# Reshaping a minibinder's interface with a DUF302 protein

The starting design is an 83-residue, three-helix minibinder against a DUF302 domain-containing protein from Cytophagales.

Target sequence: MSLTTFTNTHVVLTSAKPFTQAIKDIQAEMGRASTEVLGDKLSASKDFAEFEEEMSFLAGRSNFINVGLLNWGKVMSRVPISMKAVLFVIGNPLTARKLLEAGGPAVGLYLPTKIYVYEDTDGVTKVTYDQLSPVMAQYDNPQLATVAAAIDKALANLADKAAN

Starting binder: SVLEKALEKAQRRLRIYTEGLIELVENFEEEGPASIAKIVGPDLDLSDEDLVEYFLDQVEYISEEIEKIIERVIELEELVAAQ

This is the structural model for those sequences.
Amino acid sequence: MSLTTFTNTHVVLTSAKPFTQAIKDIQAEMGRASTEVLGDKLSASKDFAEFEEEMSFLAGRSNFINVGLLNWGKVMSRVPISMKAVLFVIGNPLTARKLLEAGGPAVGLYLPTKIYVYEDTDGVTKVTYDQLSPVMAQYDNPQLATVAAAIDKALANLADKAAN
Amino acid sequence: SVLEKALEKAQRRLRIYTEGLIELVENFEEEGPASIAKIVGPDLDLSDEDLVEYFLDQVEYISEEIEKIIERVIELEELVAAQ
């Protein structure tokens, strides 16, 4: 067993938008495809070059594909507690490839990444995520750091579209 | 050559985006907003109006991308012909 600790960077944007508007705006920037759909497209593609363009199409403006979604508001309504909170699981196989090539299979723990939209207890919409660069810094790998920085920029842009 | 590989990439992109747009439109014509709900996820509880707005935005975006890809294909065809 080995244990490591590292500093993480947690980003929170406060939005003047209603929660529903932030949800609409972030979803407009992404395509959605379950992991089953992505697997089917990988199997059906003639080669990796064709798969690459299919992933670009699915990812839309943001270059992120929404591969999963957890609506915590629906879960909490069963308690019952009124809550507005959606976790978007987002990624792109092409970017994941670059990270895995640079850092090896260990980095796969952090792929895909996440962005979270919720309404706080005062009714204010928040858009939040953790940066990937601090997590990848634990591997001390310049190529990995370069790709992670590009992903952080893309996350910042997506979060801005959601919040502003 | 590098130009010929770039042209093949652009042609592949054109085919994928064109087929994707056709599929999006055909599914919407057949099923209406329900086709979009499958894409964005029913868990978001978006109204039919929201789903139509998403569809129209996607059609506009994809159409603009196709225009850019066509311009790139024409440019590359001219460059390949000139080499």

Binder helix 1 lies against an acidic target helix carrying E50, E53 and E54, followed by F57. The loop after binder helix 2 reaches a hydrophobic patch of target I23, L69 and V86, while helix 3 runs past target K24, Q27 and R61. All the complexes here are computed models, and every outcome is a prediction rather than a measurement. Each design is compared with its parent, the best one so far.

## Helices 1 and 2 and the loop

Scoring Y17->F with V40->I suggests better binding to the target. On helix 1, F17 sheds a hydroxyl, stays against target F57 and also meets target S56. On helix 2, the larger I40 keeps valine's contact with target Q27 and its backbone hydrogen bond to target R32. Snugger packing may be the reason, though neither substitution can claim the credit from this design. Both carry forward.

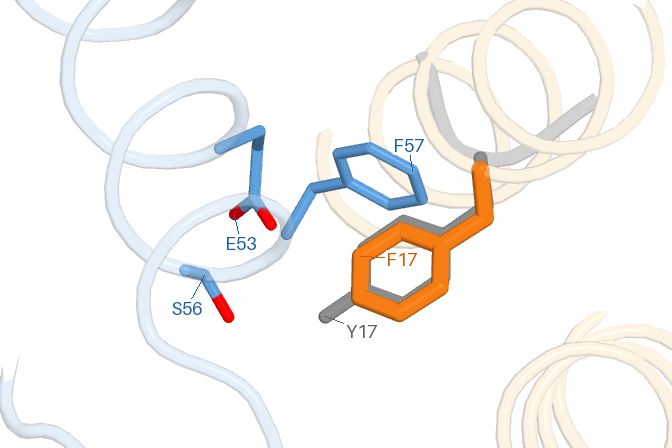
Y17->F beside target E53, S56 and F57, with the old side chain gray, the new one orange and target residues blue. Dashes in these pictures mark polar contacts in a single prediction; the text counts only contacts that most of the models share.

The predicted change for I39->A with L44->V is a decrease in binding. Binder position 39 only grazes target R32 either way. In the loop, L44 spans target I23, L69 and V86, whereas the shorter valine reaches only L69, making it the likelier culprit. The parent stays.

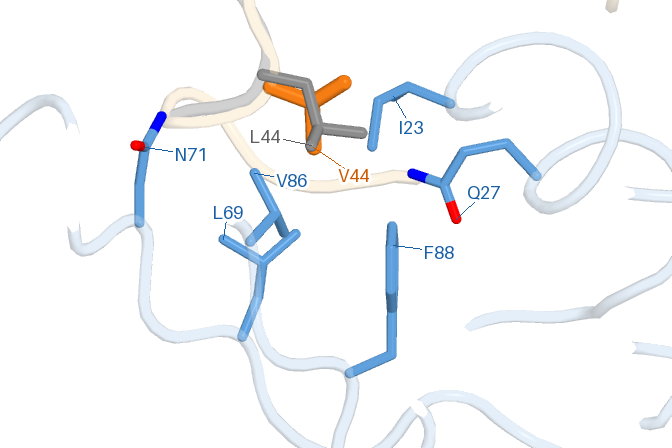
L44->V with target I23, Q27, L69, N71, V86 and F88.

In the R13->K variant, modelled recognition of the target is poorer than in the parent. Lysine still rests against target E53 but loses arginine's salt bridge to it and the hydrogen bond to target S56. Binder K9 loses its own bridge to that glutamate too, so the cost may come from disturbing a shared network. R13 remains.

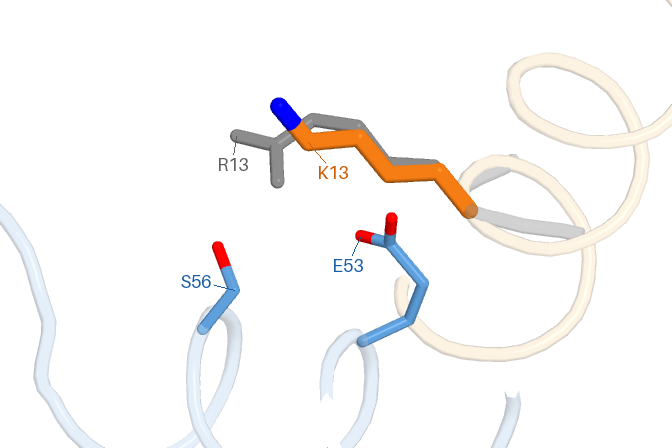
R13->K next to target E53 and S56.

After L44->D, the binder is expected to lose affinity. Aspartate finds no lasting contact in place of leucine's hydrophobic ones, and binder D45 loses its salt bridge to target K74. A short, charged side chain presumably prefers water to this greasy patch, and the substitution is dropped.

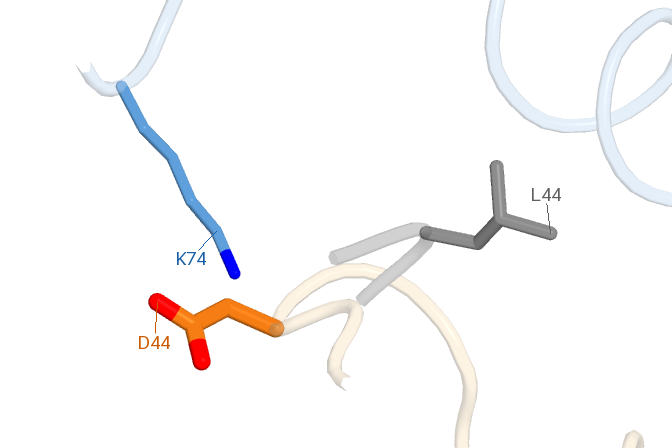
L44->D near target K74, with the old binder overlaid on the new pose.

Scoring R13->N suggests much poorer binding. Asparagine touches target E53 but, being neutral, cannot form the salt bridge. Target S56 loses both its hydrogen bond from position 13 and its contact with binder F17. New packing of binder K9 on target E53 apparently cannot compensate, and the parent stands.

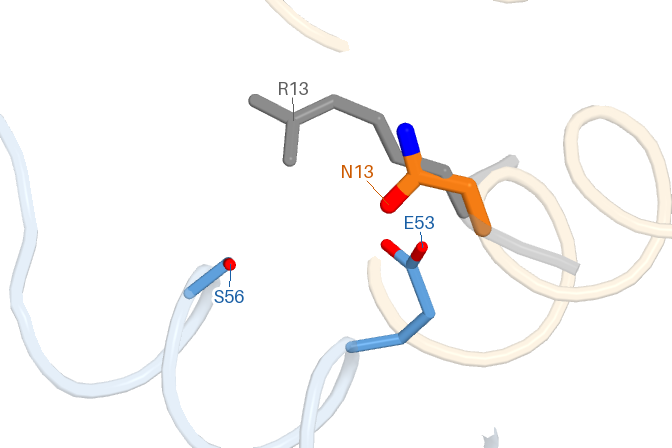
R13->N alongside target E53 and S56.

For R12->K with R13->F, the computed change is a large decrease in binding. K12 keeps target E53 but lets go of target A49 and E50, while F13 lies against target E53 and S56 without arginine's polar bonds. Binder K9 and R15 lose their salt bridges, and binder I16 leaves target E54. This loosening of helix 1 seems to outweigh new contacts at binder I39 and D43. Neither substitution is kept.

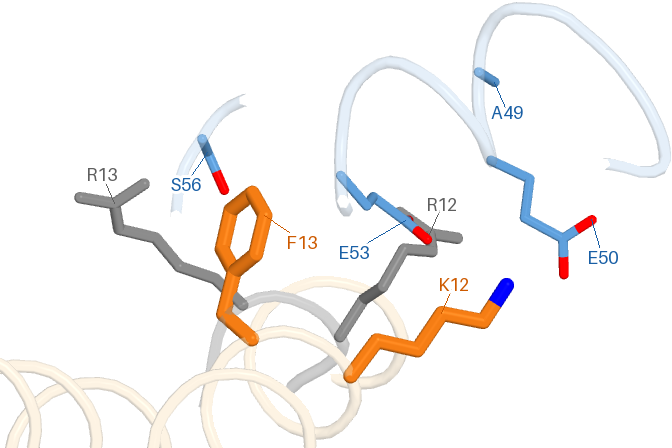
R12->K and R13->F facing target A49, E50, E53 and S56.

## Around target R32 and R61

In the I39->L variant, predicted recognition is about equal to the parent's. Both isomers merely brush target R32, so their shapes probably matter little. Binder D43 gains a salt bridge to target K74, while binder I40 loses its backbone bond to target R32. I39 stays.

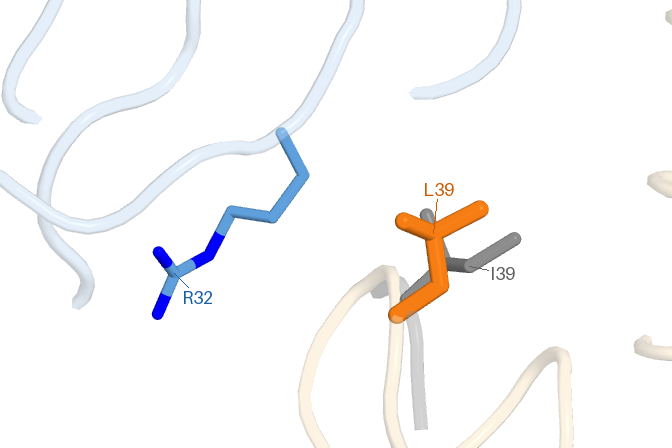
I39->L beside target R32.

After Y61->Q, the binder is expected to have roughly the parent's affinity. On helix 3, tyrosine covers target G60 and R61; glutamine keeps the latter contact and hydrogen-bonds to the backbone of target A28. Target R32 picks up contacts with binder I39 and Q58 but loses its bond to binder I40. It looks like an even trade, and Y61 is retained.

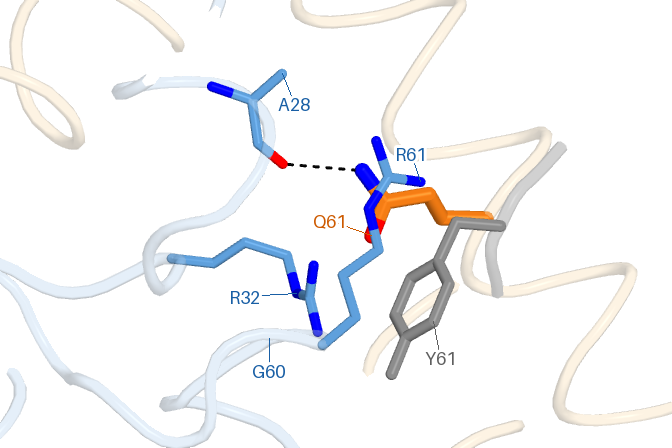
Y61->Q among target A28, R32, G60 and R61.

## The acidic helix and the hydrophobic patch

Scoring K9->Q suggests better binding. Lysine's salt bridge with target E53 gives way to a hydrogen bond and packing with that residue, plus a hydrogen bond to the backbone of target A49. Even on an acidic surface, a well-placed neutral amide can apparently do more than a flexible positive charge. Q9 joins the parent.

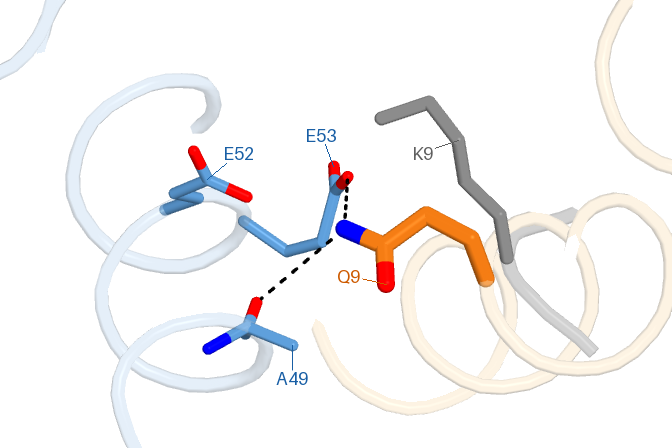
K9->Q with target A49, E52 and E53.

The predicted change for L46->Y is an increase in binding. Leucine at this loop position hardly reaches target K24, whereas tyrosine lies against both target I23 and K24. The longer, flat side chain probably covers nonpolar surface that leucine leaves exposed. Y46 carries forward.

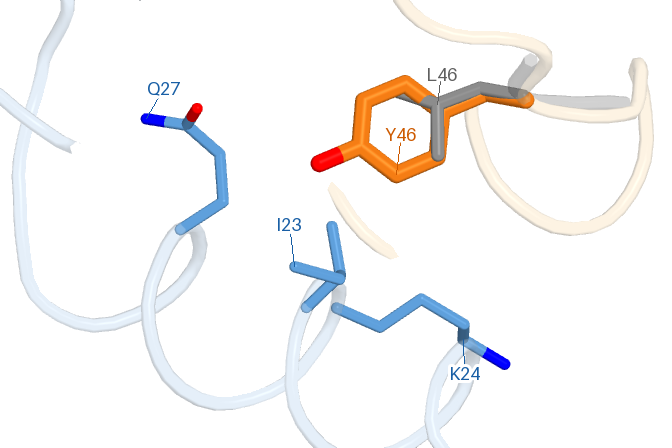
L46->Y near target I23, K24 and Q27.

In the variant with R12->I and L44->Y, modelled recognition improves on the parent's. I12 meets target A49, E50 and E53 just as arginine does, suggesting that this position supplies packing more than charge. L44 touches only target I23 and L69 in this parent, and tyrosine extends to V86 as well. Binder Q9 also settles against target A49, while binder R13 loses its bond to target S56. Both substitutions are kept, although their contributions cannot be separated.

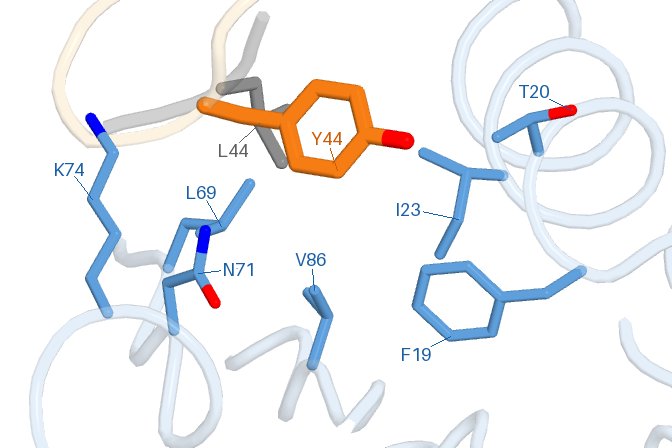
L44->Y among target F19, T20, I23, L69, N71, K74 and V86.

## Across the helices and loop

After Q9->Y with Y61->D, the binder is expected to show a large loss in affinity. Y9 touches target A49 but lacks glutamine's hydrogen bonds. D61 gives up tyrosine's packing and its bond to the backbone of target G60, and scarcely reaches target R61 despite the opposite charge. Backbone bonding to target R32 also shifts from binder I40 and P42 to I39. Either substitution could be responsible, and both are discarded.

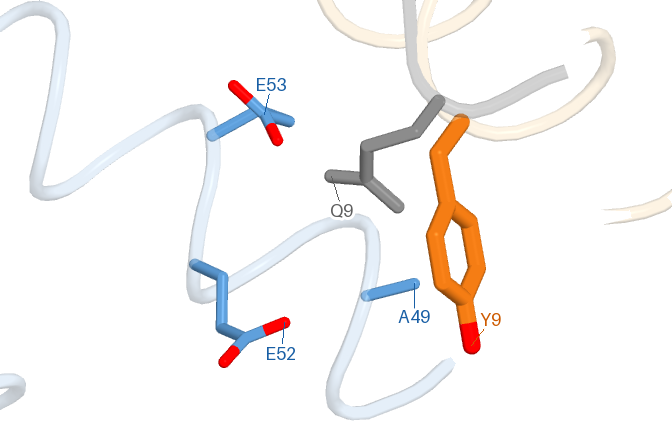
Q9->Y beside target A49, E52 and E53.

Scoring F17->M with I40->W suggests far poorer binding. Methionine holds target F57 but not S56. Tryptophan lies against target Q27 and R32, yet binder positions 40 and 42 both lose their backbone bonds to that arginine. Its bulk may displace the loop, since binder P42 now bonds to target K74 instead, but M17 could share the blame. The parent is unchanged.

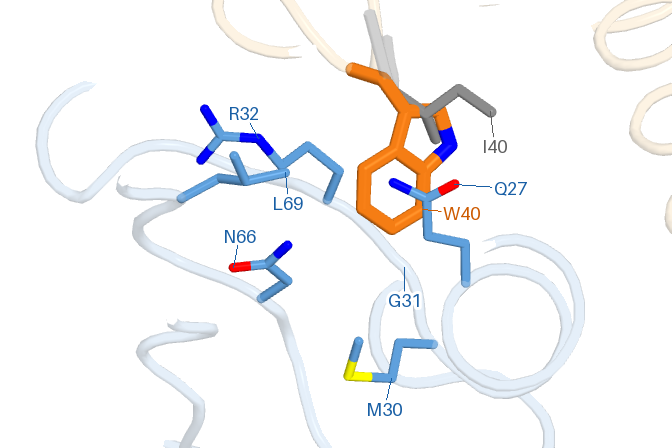
I40->W with target Q27, M30, G31, R32, N66 and L69.

For D43->S with Y46->F, the computed change is a steep decrease in binding. S43 keeps the backbone bond to target N71 and adds contact with target L69. Y46 sits on target I23 and Q27 in this parent, while F46 sits on target I23 and K24, and binder P42 loses its hold on target R32. The loop may have shifted, but these contacts do not fully explain so large a drop. D43 and Y46 remain.

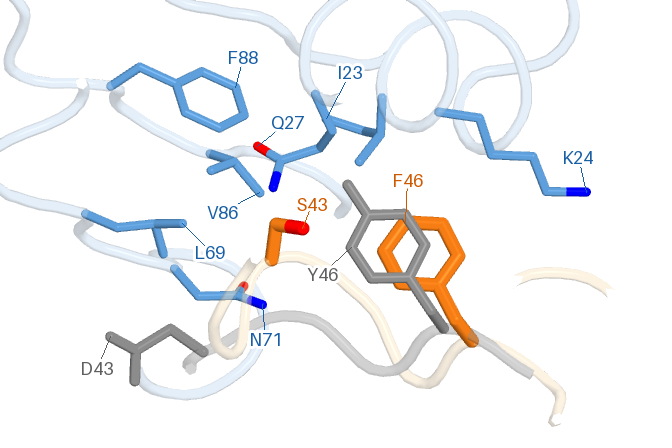
D43->S and Y46->F with target I23, K24, Q27, L69, N71, V86 and F88, the old binder overlaid on the new pose.

## Helix 1 beside target S56

In the R13->K variant of the current parent, predicted recognition is about unchanged. Lysine again touches target E53 without a salt bridge. This time, however, there is no hydrogen bond to target S56 or bridge from binder K9 to lose, which may explain why the same substitution is now tolerated. R13 stays.

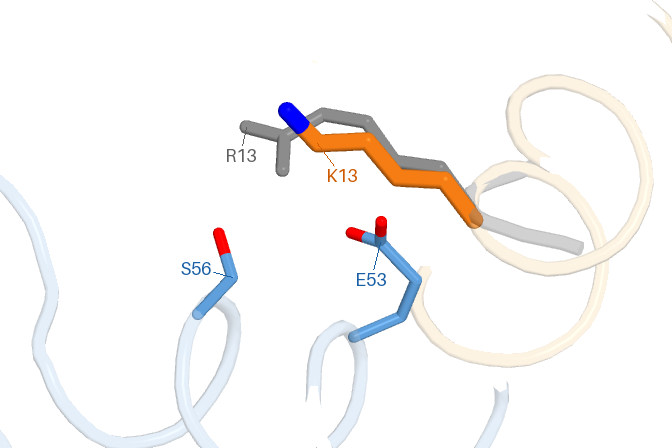
R13->K near target E53 and S56.

After F17->Y, the binder is expected to roughly match the parent in affinity. Tyrosine keeps target F57 and exchanges packing on target S56 for a hydrogen bond to its backbone, while binder I12 slips off target A49. Either ring seems adequate in this setting, and F17 is retained.

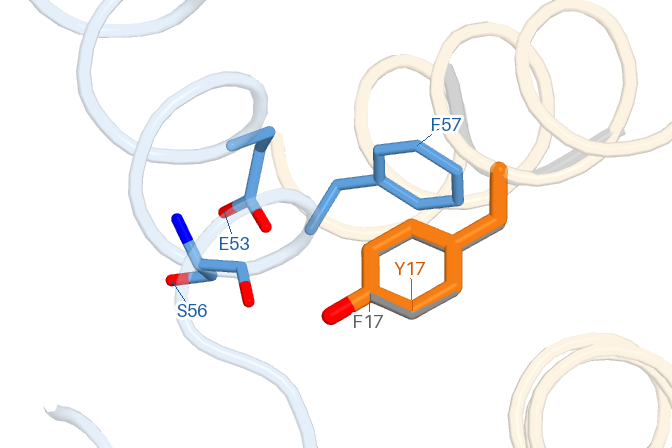
F17->Y beside target E53, S56 and F57.

## The whole interface

The best design carries K9->Q, R12->I, Y17->F, V40->I, L44->Y and L46->Y. It is predicted to bind far better than the start, with a confidently modelled interface.

Final binder: SVLEKALEQAQIRLRIFTEGLIELVENFEEEGPASIAKIIGPDYDYSDEDLVEYFLDQVEYISEEIEKIIERVIELEELVAAQ

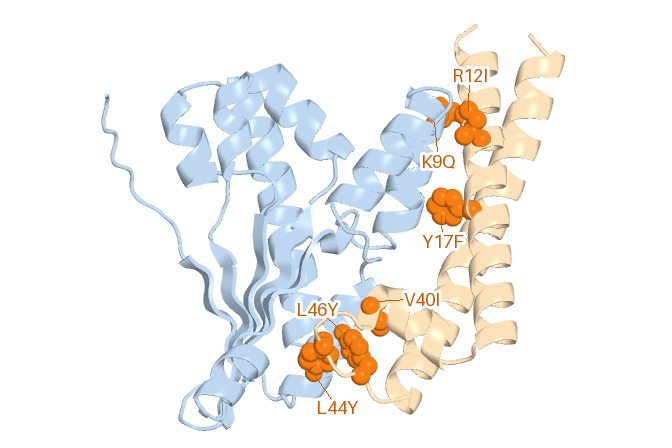
The final complex, with the target pale blue, the binder pale orange and side chains that differ from the start as orange spheres.

Along the target's acidic helix, the predictions favor a hydrogen-bonding glutamine at binder position 9, a side chain that packs broadly at 12, and phenylalanine or tyrosine at 17. Arginine is the safest choice at 13, where lysine's effect depends on its surroundings. In the loop, they favor large, uncharged side chains at 44 and 46, with tyrosine at both in the best design. Isoleucine at 40 preserves backbone bonding to target R32, and tyrosine or glutamine serves at 61. Binder R15, I16, D50, Y54 and D57 also carry the modelled interface, though they are untested.

The predictions disfavor aspartate at 44 and asparagine at 13. Valine at 44, aromatic rings at 9 or 13, tryptophan at 40, aspartate at 61 and the S43/F46 combination also look worth avoiding, though that evidence comes only from paired substitutions.